# Fitting a nanobody to a helix and a strand edge

How do you grip a surface where small nonpolar patches lie among charges of both signs? That was the chemical problem posed by this site on a DUF1508 domain-containing protein from Flavobacteriaceae. A binder had to cover a helix, meet a strand edge and accommodate the polar loops nearby.

The target: MIKYFTDKSGNHAFKLESTNGNTLLESIPYTNKNDLEQVAATLNILVTKPLLFERKTNYKGEFLFMLKDDQGKVVGNSILYTSEAGMENGIKNLRNIVAPNTTSKP

The starting nanobody, numbered sequentially along its chain: EVQLLESGGGEVQPGGSLRLSCAASGFTFSKAYMSWYRQAPGKQREWVSTILIKGVTYYAESVKGRFTISRDNAKNTLYLQMSSLRAEDTAVYYCAKLVVIYWDDEITLITYWGQGTLVTVKP

Structure prediction before any mutation:
Amino acid sequence: MIKYFTDKSGNHAFKLESTNGNTLLESIPYTNKNDLEQVAATLNILVTKPLLFERKTNYKGEFLFMLKDDQGKVVGNSILYTSEAGMENGIKNLRNIVAPNTTSKP
Amino acid sequence: EVQLLESGGGEVQPGGSLRLSCAASGFTFSKAYMSWYRQAPGKQREWVSTILIKGVTYYAESVKGRFTISRDNAKNTLYLQMSSLRAEDTAVYYCAKLVVIYWDDEITLITYWGQGTLVTVKP
Repeated sequence: MIKYFTDKSGNHAFKLESTNGNTLLESIPYTNKNDLEQVAATLNILVTKPLLFERKTNYKGEFLFMLKDDQGKVVGNSILYTSEAGMENGIKNLRNIVAPNTTSKP
Repeated sequence: EVQLLESGGGEVQPGGSLRLSCAASGFTFSKAYMSWYRQAPGKQREWVSTILIKGVTYYAESVKGRFTISRDNAKNTLYLQMSSLRAEDTAVYYCAKLVVIYWDDEITLITYWGQGTLVTVKP
């Protein structure tokens, strides 16, 4: 699920949540809601592109990934994982959550 | 009412080219996120390409370098220029309008579909 919220500064943001309600990725803040909407409309595309996931390790040895757009701009950051395998599973879960789902009208 | 009418499909030899068009009405075309999808016989509908309001484009890896999405906002028309066509490109091609909807704190994407145009690439 994509969950919209505003931060304490009034910026717009979203979270990608698993079916269990666990956060997988949190977006960067957007000052313009239209910019958030444009990103949200492309999430199902971006997650299909393996090169748009940037894997990182922090100073504590914890793992995370960043999702980027085709312009190289960060879209959002994952939660922290204690293992590389956990992070990789997090990427797979993210792809499954935002896979294209068509609710078409003829 | 959202209306999307695809045209330009047909039969073509491998390596050939086709240009698909989608005439749009019932909404402000210049402010819409537009996509092409396709559905081969016996398979699920798959995403092909998307063009954003500001003209940024995205492509499925299977068509990148061969297909070009474009839009003409003055004519309310979406295009898909297809080149270097292969047998696996045989499918019904659908024009699609993407809409972002808010339901409480949840963002939902809704897709409006055209009727489709058949592209057949002979083996």

The structures and binding effects were all computed, and however plausible they look, none was measured. Each variant was built on the best design so far, the incumbent, and judged against it. All changes were to the binder.

## The helix and its neighbouring loops

We began with L109→K, at a CDR3 leucine that rested on the target's A40 and A41. What it produced was weaker predicted binding, and the starting design stayed. No reliable pose emerged, but two alanine methyl groups would offer a charged lysine little in return for the water it gave up.

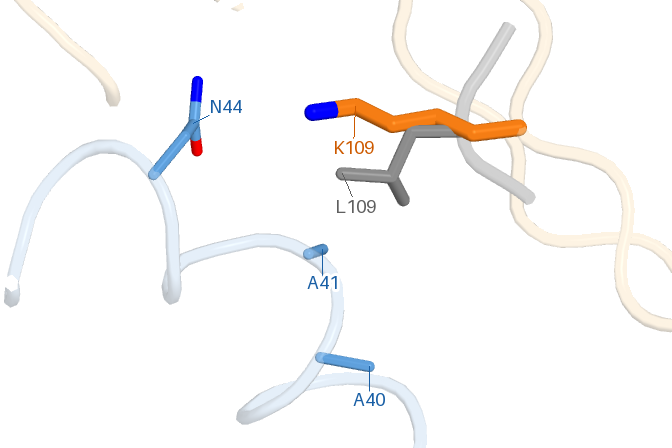
L109→K is laid onto the earlier pose, with the old side chain gray, the new one orange and target A40, A41 and N44 blue. Only one of the repeated predictions is pictured each time, with dashes for its possible hydrogen bonds; the text follows the consensus of the predictions, so the two can differ.

Next came I53→H + K54→H in CDR2. Both old residues grazed the target's Q38, and the lysine also brushed its D35. Predicted affinity came back about level, and the pair was set aside. Binder H54 lay against that glutamine and hydrogen-bonded to it, perhaps merely replacing a bond to water.

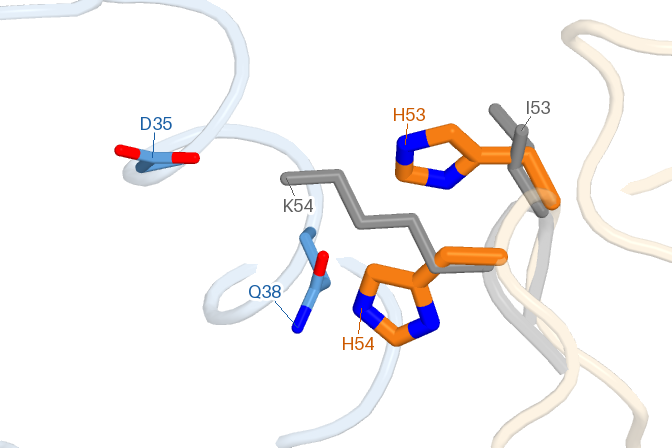
I53→H + K54→H is shown beside target D35 and Q38.

V56→R + W103→S replaced two residues with no steady hold on the target. The substitutions greatly enhanced predicted affinity, and this variant became the incumbent. Binder R56 formed a salt bridge with target D70 and leaned on Q71 beside it, while binder S103 made no lasting contact. Elsewhere, binder E106 settled against target K3. An arginine long enough to reach an acidic loop seemed the likeliest cause, although neither change was tested alone.

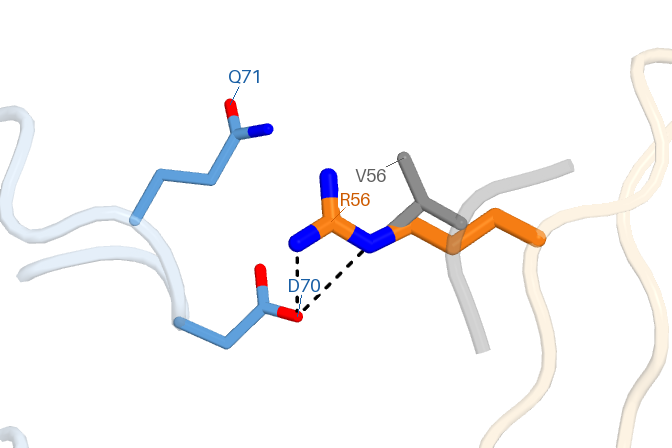
V56→R is shown with target D70 and Q71.

In T50→R + Y59→A + I110→T, the threonine had sat against target I45, while the tyrosine and isoleucine had only skimmed target K49 and N101, respectively. The computed effect on binding was roughly neutral, so the incumbent stood. Binder R50 kept the I45 contact and hydrogen-bonded to the target's N44 and A41 backbone. However, binder T110 held nothing steadily, and binder E106 lost its packing against target K3. Gains and losses may have cancelled.

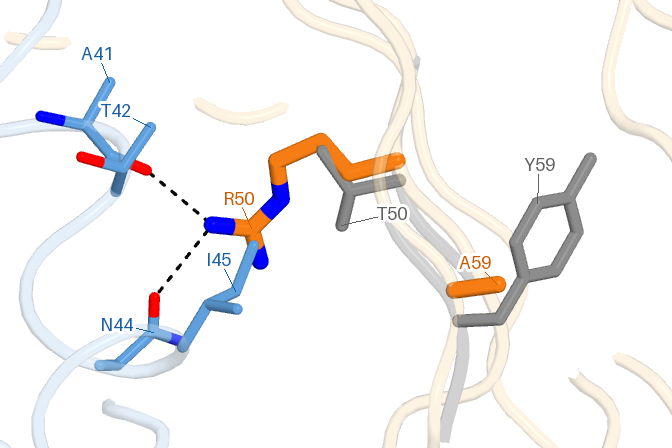
T50→R + Y59→A is shown with target A41, T42, N44 and I45.

## The base of CDR3 and the helix face

Y112→A removed a CDR3 ring that had no persistent target contact. The modelled interaction lost a great deal of strength against the incumbent, and the change was dropped. The variant could not be placed with confidence, and the contacts did not explain why. Possibly the tyrosine supported the shape of the loop.

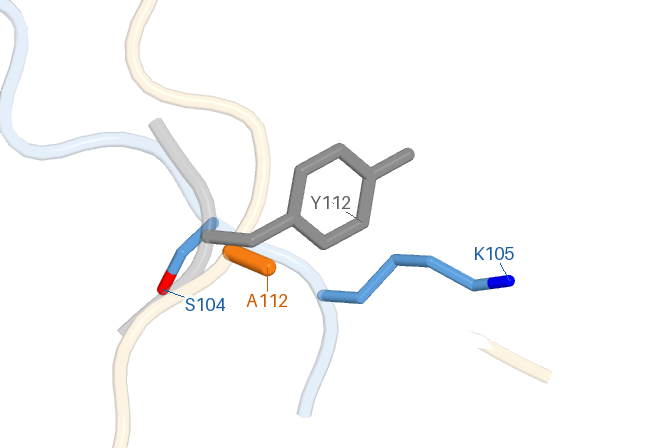
Y112→A is laid onto the earlier pose near target S104 and K105.

L98→V shortened a side chain that pressed on target A41. For predicted binding this was harmful, and leucine stayed. Valine scarcely reached the alanine, and other contacts shifted. Binder Y59, V100 and L109 gained contacts with target K49, A41 and A40, respectively, while binder Y102 and E106 lost packing against target E37 and K3. Because alanine protrudes so little, the binder probably had to supply the reach.

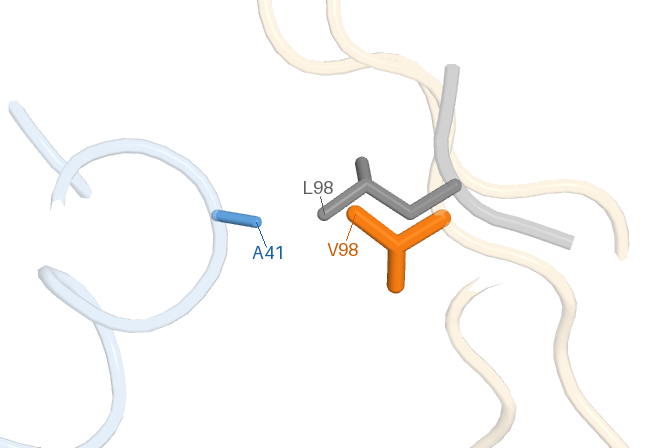
L98→V is shown opposite target A41.

Then came Y33→F + V100→I + E106→T. The CDR1 tyrosine had covered target E37, Q38 and A41, and the valine had touched the same E37. The binder's glutamate had met target M1 and K3, forming a salt bridge with the latter. What the trio produced was essentially unaltered binding in the prediction, and it was not kept.

Binder F33 let go of target E37, binder I100 still touched it, and binder T106 hydrogen-bonded to target K3. Binder K54 gained a salt bridge to target D35 and packing against Q38. That may have offset the contacts that binder L52 and L109 lost with target Q38 and I2.

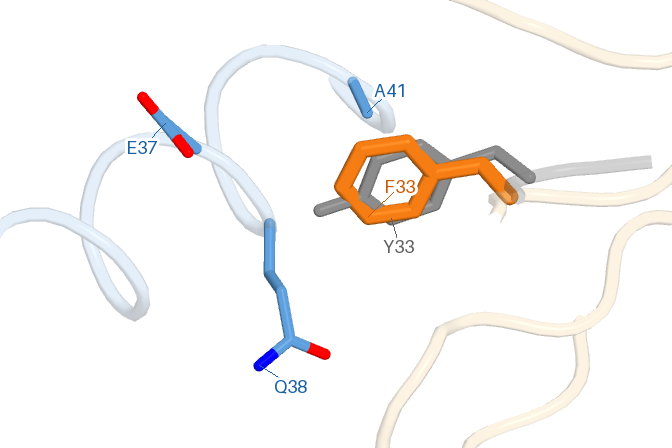
Y33→F is shown with target E37, Q38 and A41.

Y33→E + Y112→T replaced that same helix-facing tyrosine together with the one that lacked a steady partner. Predicted affinity came back sharply down, with no dependable pose, and the incumbent remained. A new carboxylate near target E37 could have been repelled, but losing the binder's Y112 had already been costly by itself.

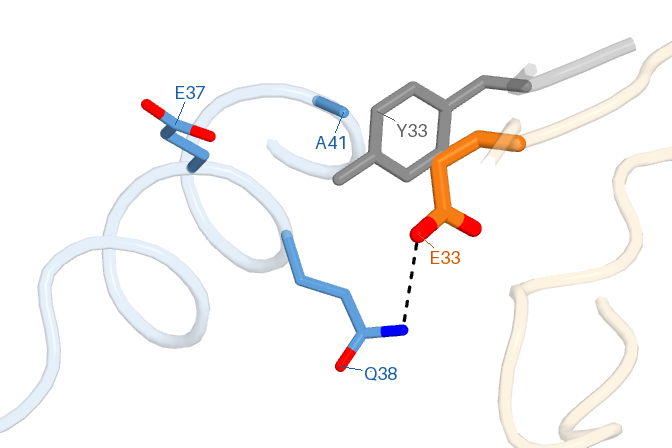
Y33→E is shown with target E37, Q38 and A41.

Y33→F + R56→K altered the ring over target E37, Q38 and A41, and the arginine at target D70 and Q71. The substitutions reduced predicted affinity and were discarded. Phenylalanine kept the ring's contacts this time. Lysine kept the salt bridge but lost Q71, and binder E106 no longer packed against target K3. Since F33 had appeared in a neutral variant, suspicion fell on lysine, which lacks arginine's broad, flat tip.

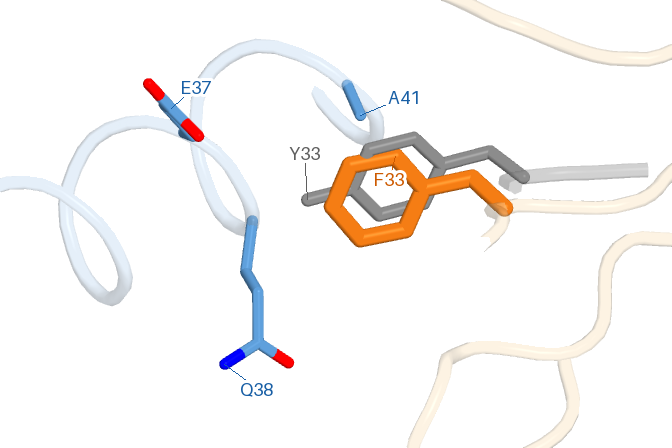
Y33→F is shown against target E37, Q38 and A41.

## CDR3 from the strand edge to the target's tail

L98→Y + E106→T changed the leucine on target A41 and the glutamate at target M1 and K3. The effect on computed binding, judged against the incumbent, was a large reduction, and neither change was retained. No trustworthy pose was found. Binder T106 had been tolerated in other company, so a bulky ring crowding the helix was the more plausible cause.

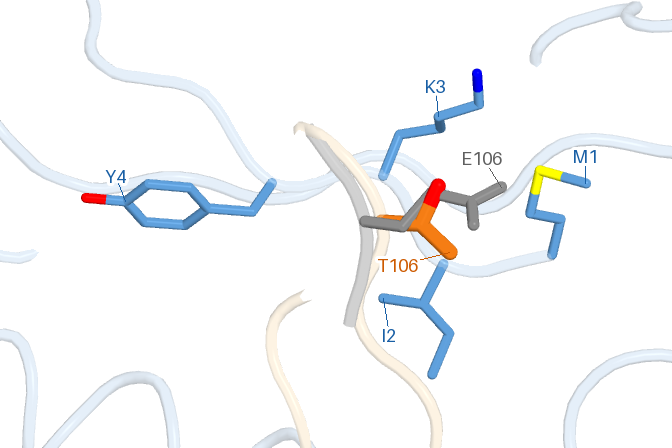
E106→T is shown beside target M1, I2, K3 and Y4.

Y112→D returned to the tyrosine with no stable target contact. The predicted interaction fell far below the incumbent's in strength, so tyrosine stayed. Again there was no convincing pose to inspect. With both alanine and aspartate faring badly, loss of the ring seemed a better explanation than added charge.

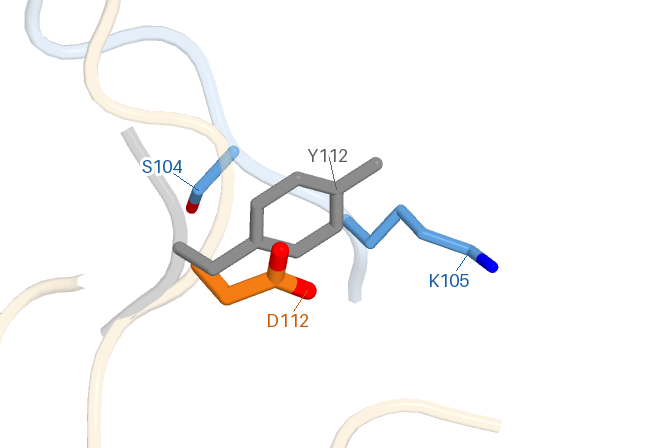
Y112→D is laid onto the earlier pose near target S104 and K105.

V100→R put a positive charge where valine had touched target E37. For modelled binding this was very harmful, and the incumbent held. The pose was uncertain. Isoleucine had been accommodated here in a combined variant, which suggested a space suited to compact nonpolar groups, where arginine might not fit despite the nearby acid.

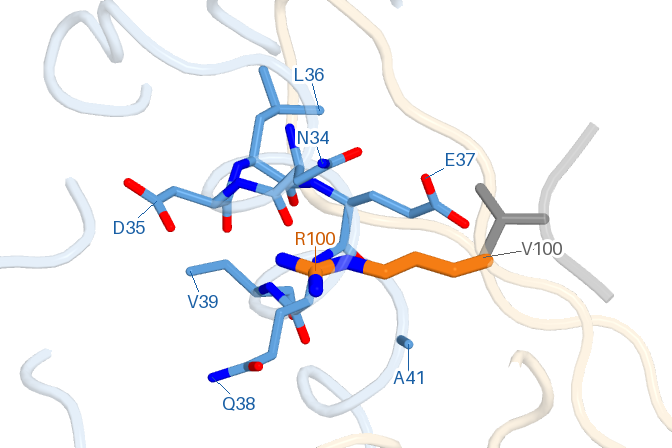
V100→R is laid onto the earlier pose near target residues including E37, Q38 and A41.

## Aromatic contacts and their surroundings

Next was Y58→F + Y102→F + I110→E. The first tyrosine had lain against target T42, I45 and D70. The second had touched target Y4, K33 and E37, hydrogen-bonding to the last, and the isoleucine had grazed target N101. What these changes produced was tighter predicted binding, and a new incumbent.

Binder F58 kept the same partners. Binder F102 gave up the hydrogen bond but added target L36, and binder V100 gained target A41. The new glutamate found no steady partner. Removing a hydroxyl may have let ring 102 settle between strand and helix, though the variant did not isolate that effect.

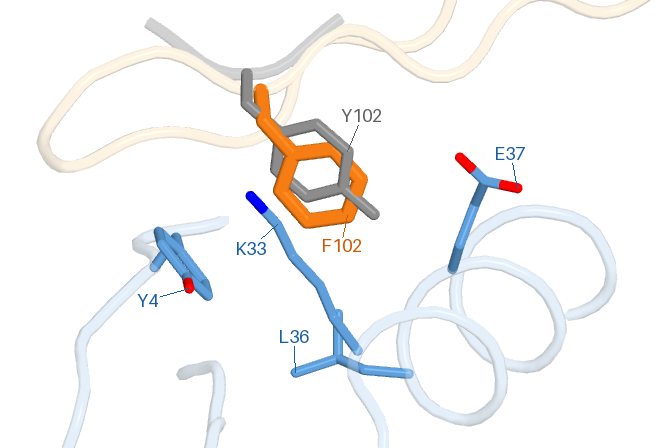
Y102→F is shown among target Y4, K33, L36 and E37.

E110→I then swapped that unengaged glutamate back to the original residue. Predicted affinity went up, and this variant took over as incumbent. The isoleucine rested on target S104. In the framework, binder Y37 gained target P100, while binder W113 met target T102 and hydrogen-bonded to the N101 backbone. A nonpolar residue apparently helped seat the target's tail, and the preceding gain had probably come despite the glutamate.

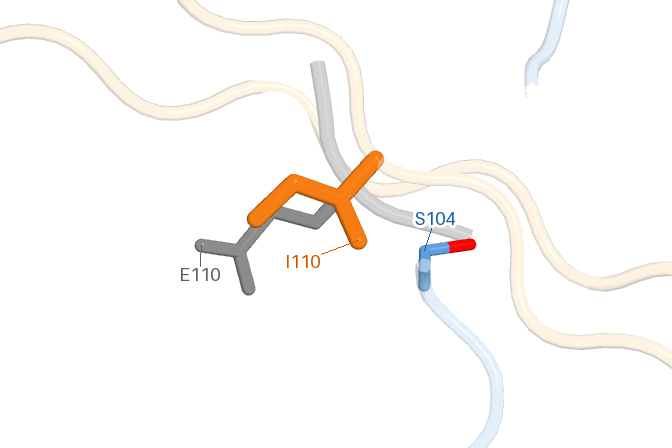
E110→I is shown beside target S104.

R56→S + F102→Y + D105→R involved the salt bridge to target D70, the ring among target Y4, K33, L36 and E37, and a backbone hydrogen bond to that same Y4. The substitutions greatly reduced predicted affinity and were not adopted. Serine lost the bridge, tyrosine lost target Y4 and L36, and binder Y59 lost its backbone bond with target K49. Binder R105 preserved the backbone pairing, though its charge might have been unwelcome near target K3. The blame could not be apportioned.

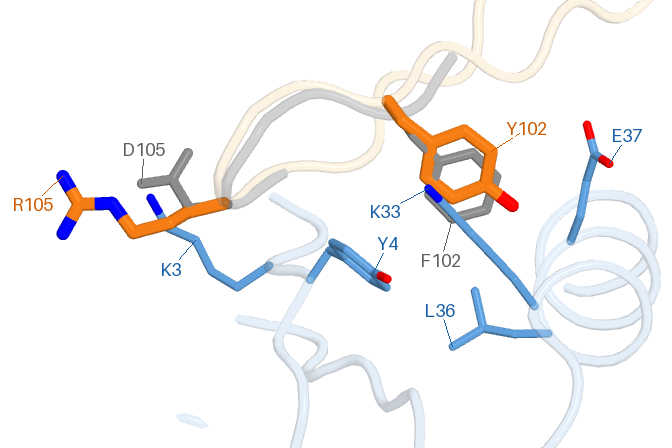
F102→Y + D105→R is shown with target K3, Y4, K33, L36 and E37.

L98→Y + L109→R replaced two leucines, one on target A41 and the other on target I2 and A40. The computed effect was a large reduction in binding, and both leucines stayed. Tyrosine still touched A41 and hydrogen-bonded to its backbone, while arginine traded the old packing for a hydrogen bond to target N44.

Binder R56 and I107 picked up target Q71 and A40. However, binder Y37 lost target N44 and P100, and binder W113 lost its bond to target N101. The larger side chains seemed to have made their new bonds at the expense of the surrounding fit.

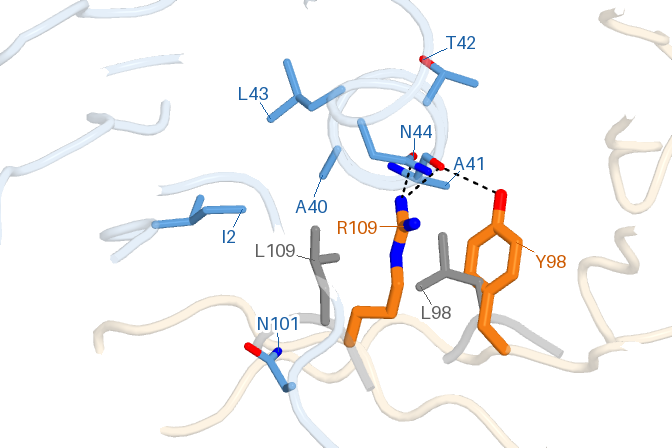
L98→Y + L109→R is shown with target residues including I2, A40, A41, N44 and N101.

R56→K + F102→D changed the arginine paired with target D70 and the ring against target Y4, K33, L36 and E37. The modelled interaction lost much strength against the incumbent, which remained in place. No reliable pose resulted. Aspartate would have removed the aromatic surface and put a negative charge near target E37, and the lysine may have added to the loss.

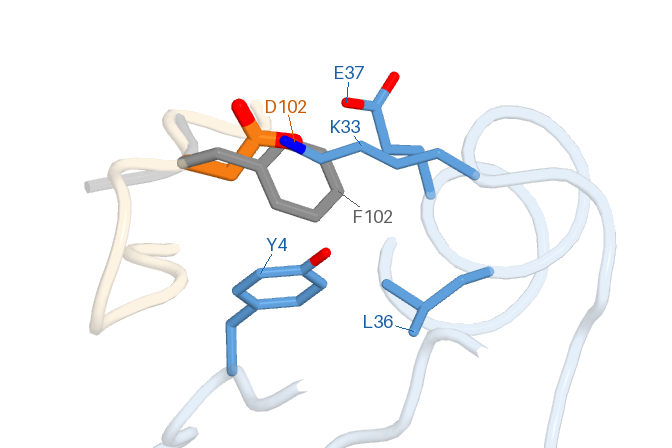
F102→D is shown among target Y4, K33, L36 and E37.

## The whole interface

The best design overall came from the E110→I variant. It carried V56→R + Y58→F + Y102→F + W103→S relative to the start, and its predicted binding was far better, with a confidently modelled interface.

Its sequence: EVQLLESGGGEVQPGGSLRLSCAASGFTFSKAYMSWYRQAPGKQREWVSTILIKGRTFYAESVKGRFTISRDNAKNTLYLQMSSLRAEDTAVYYCAKLVVIFSDDEITLITYWGQGTLVTVKP

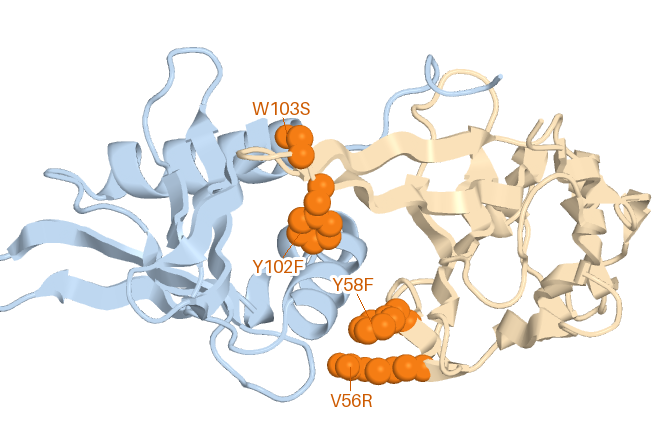
The final complex shows the target in pale blue and the binder in pale orange, with side chains that differ from the start as orange spheres.

So what did this target want? Along its helix, the predictions favored moderately sized nonpolar side chains, with binder L98, V100 and L109 covering target A40 and A41. Aromatic rings flanked them: binder Y33 on target A41, binder W47 and F58 on target I45, and binder F102 between target Y4 and L36.

At the edges, the predictions favored arginine at binder position 56 facing target D70, and backbone pairing of binder D105 and I107 with target Y4 and I2. The target's tail lay against binder Y37, I110, Y112 and W113. That Y112, which had earlier seemed idle, touched target S104 and P106 in the final model.

The predictions argued against charges at binder positions 100, 109 and 110, and against removing the ring at 112 or shortening L98. Less directly, they disfavored acids at 33 and 102 and a bulky ring at 98. They favored preserving a close nonpolar fit over adding hydrogen bonds, with charge placed at the rim where it could reach a partner.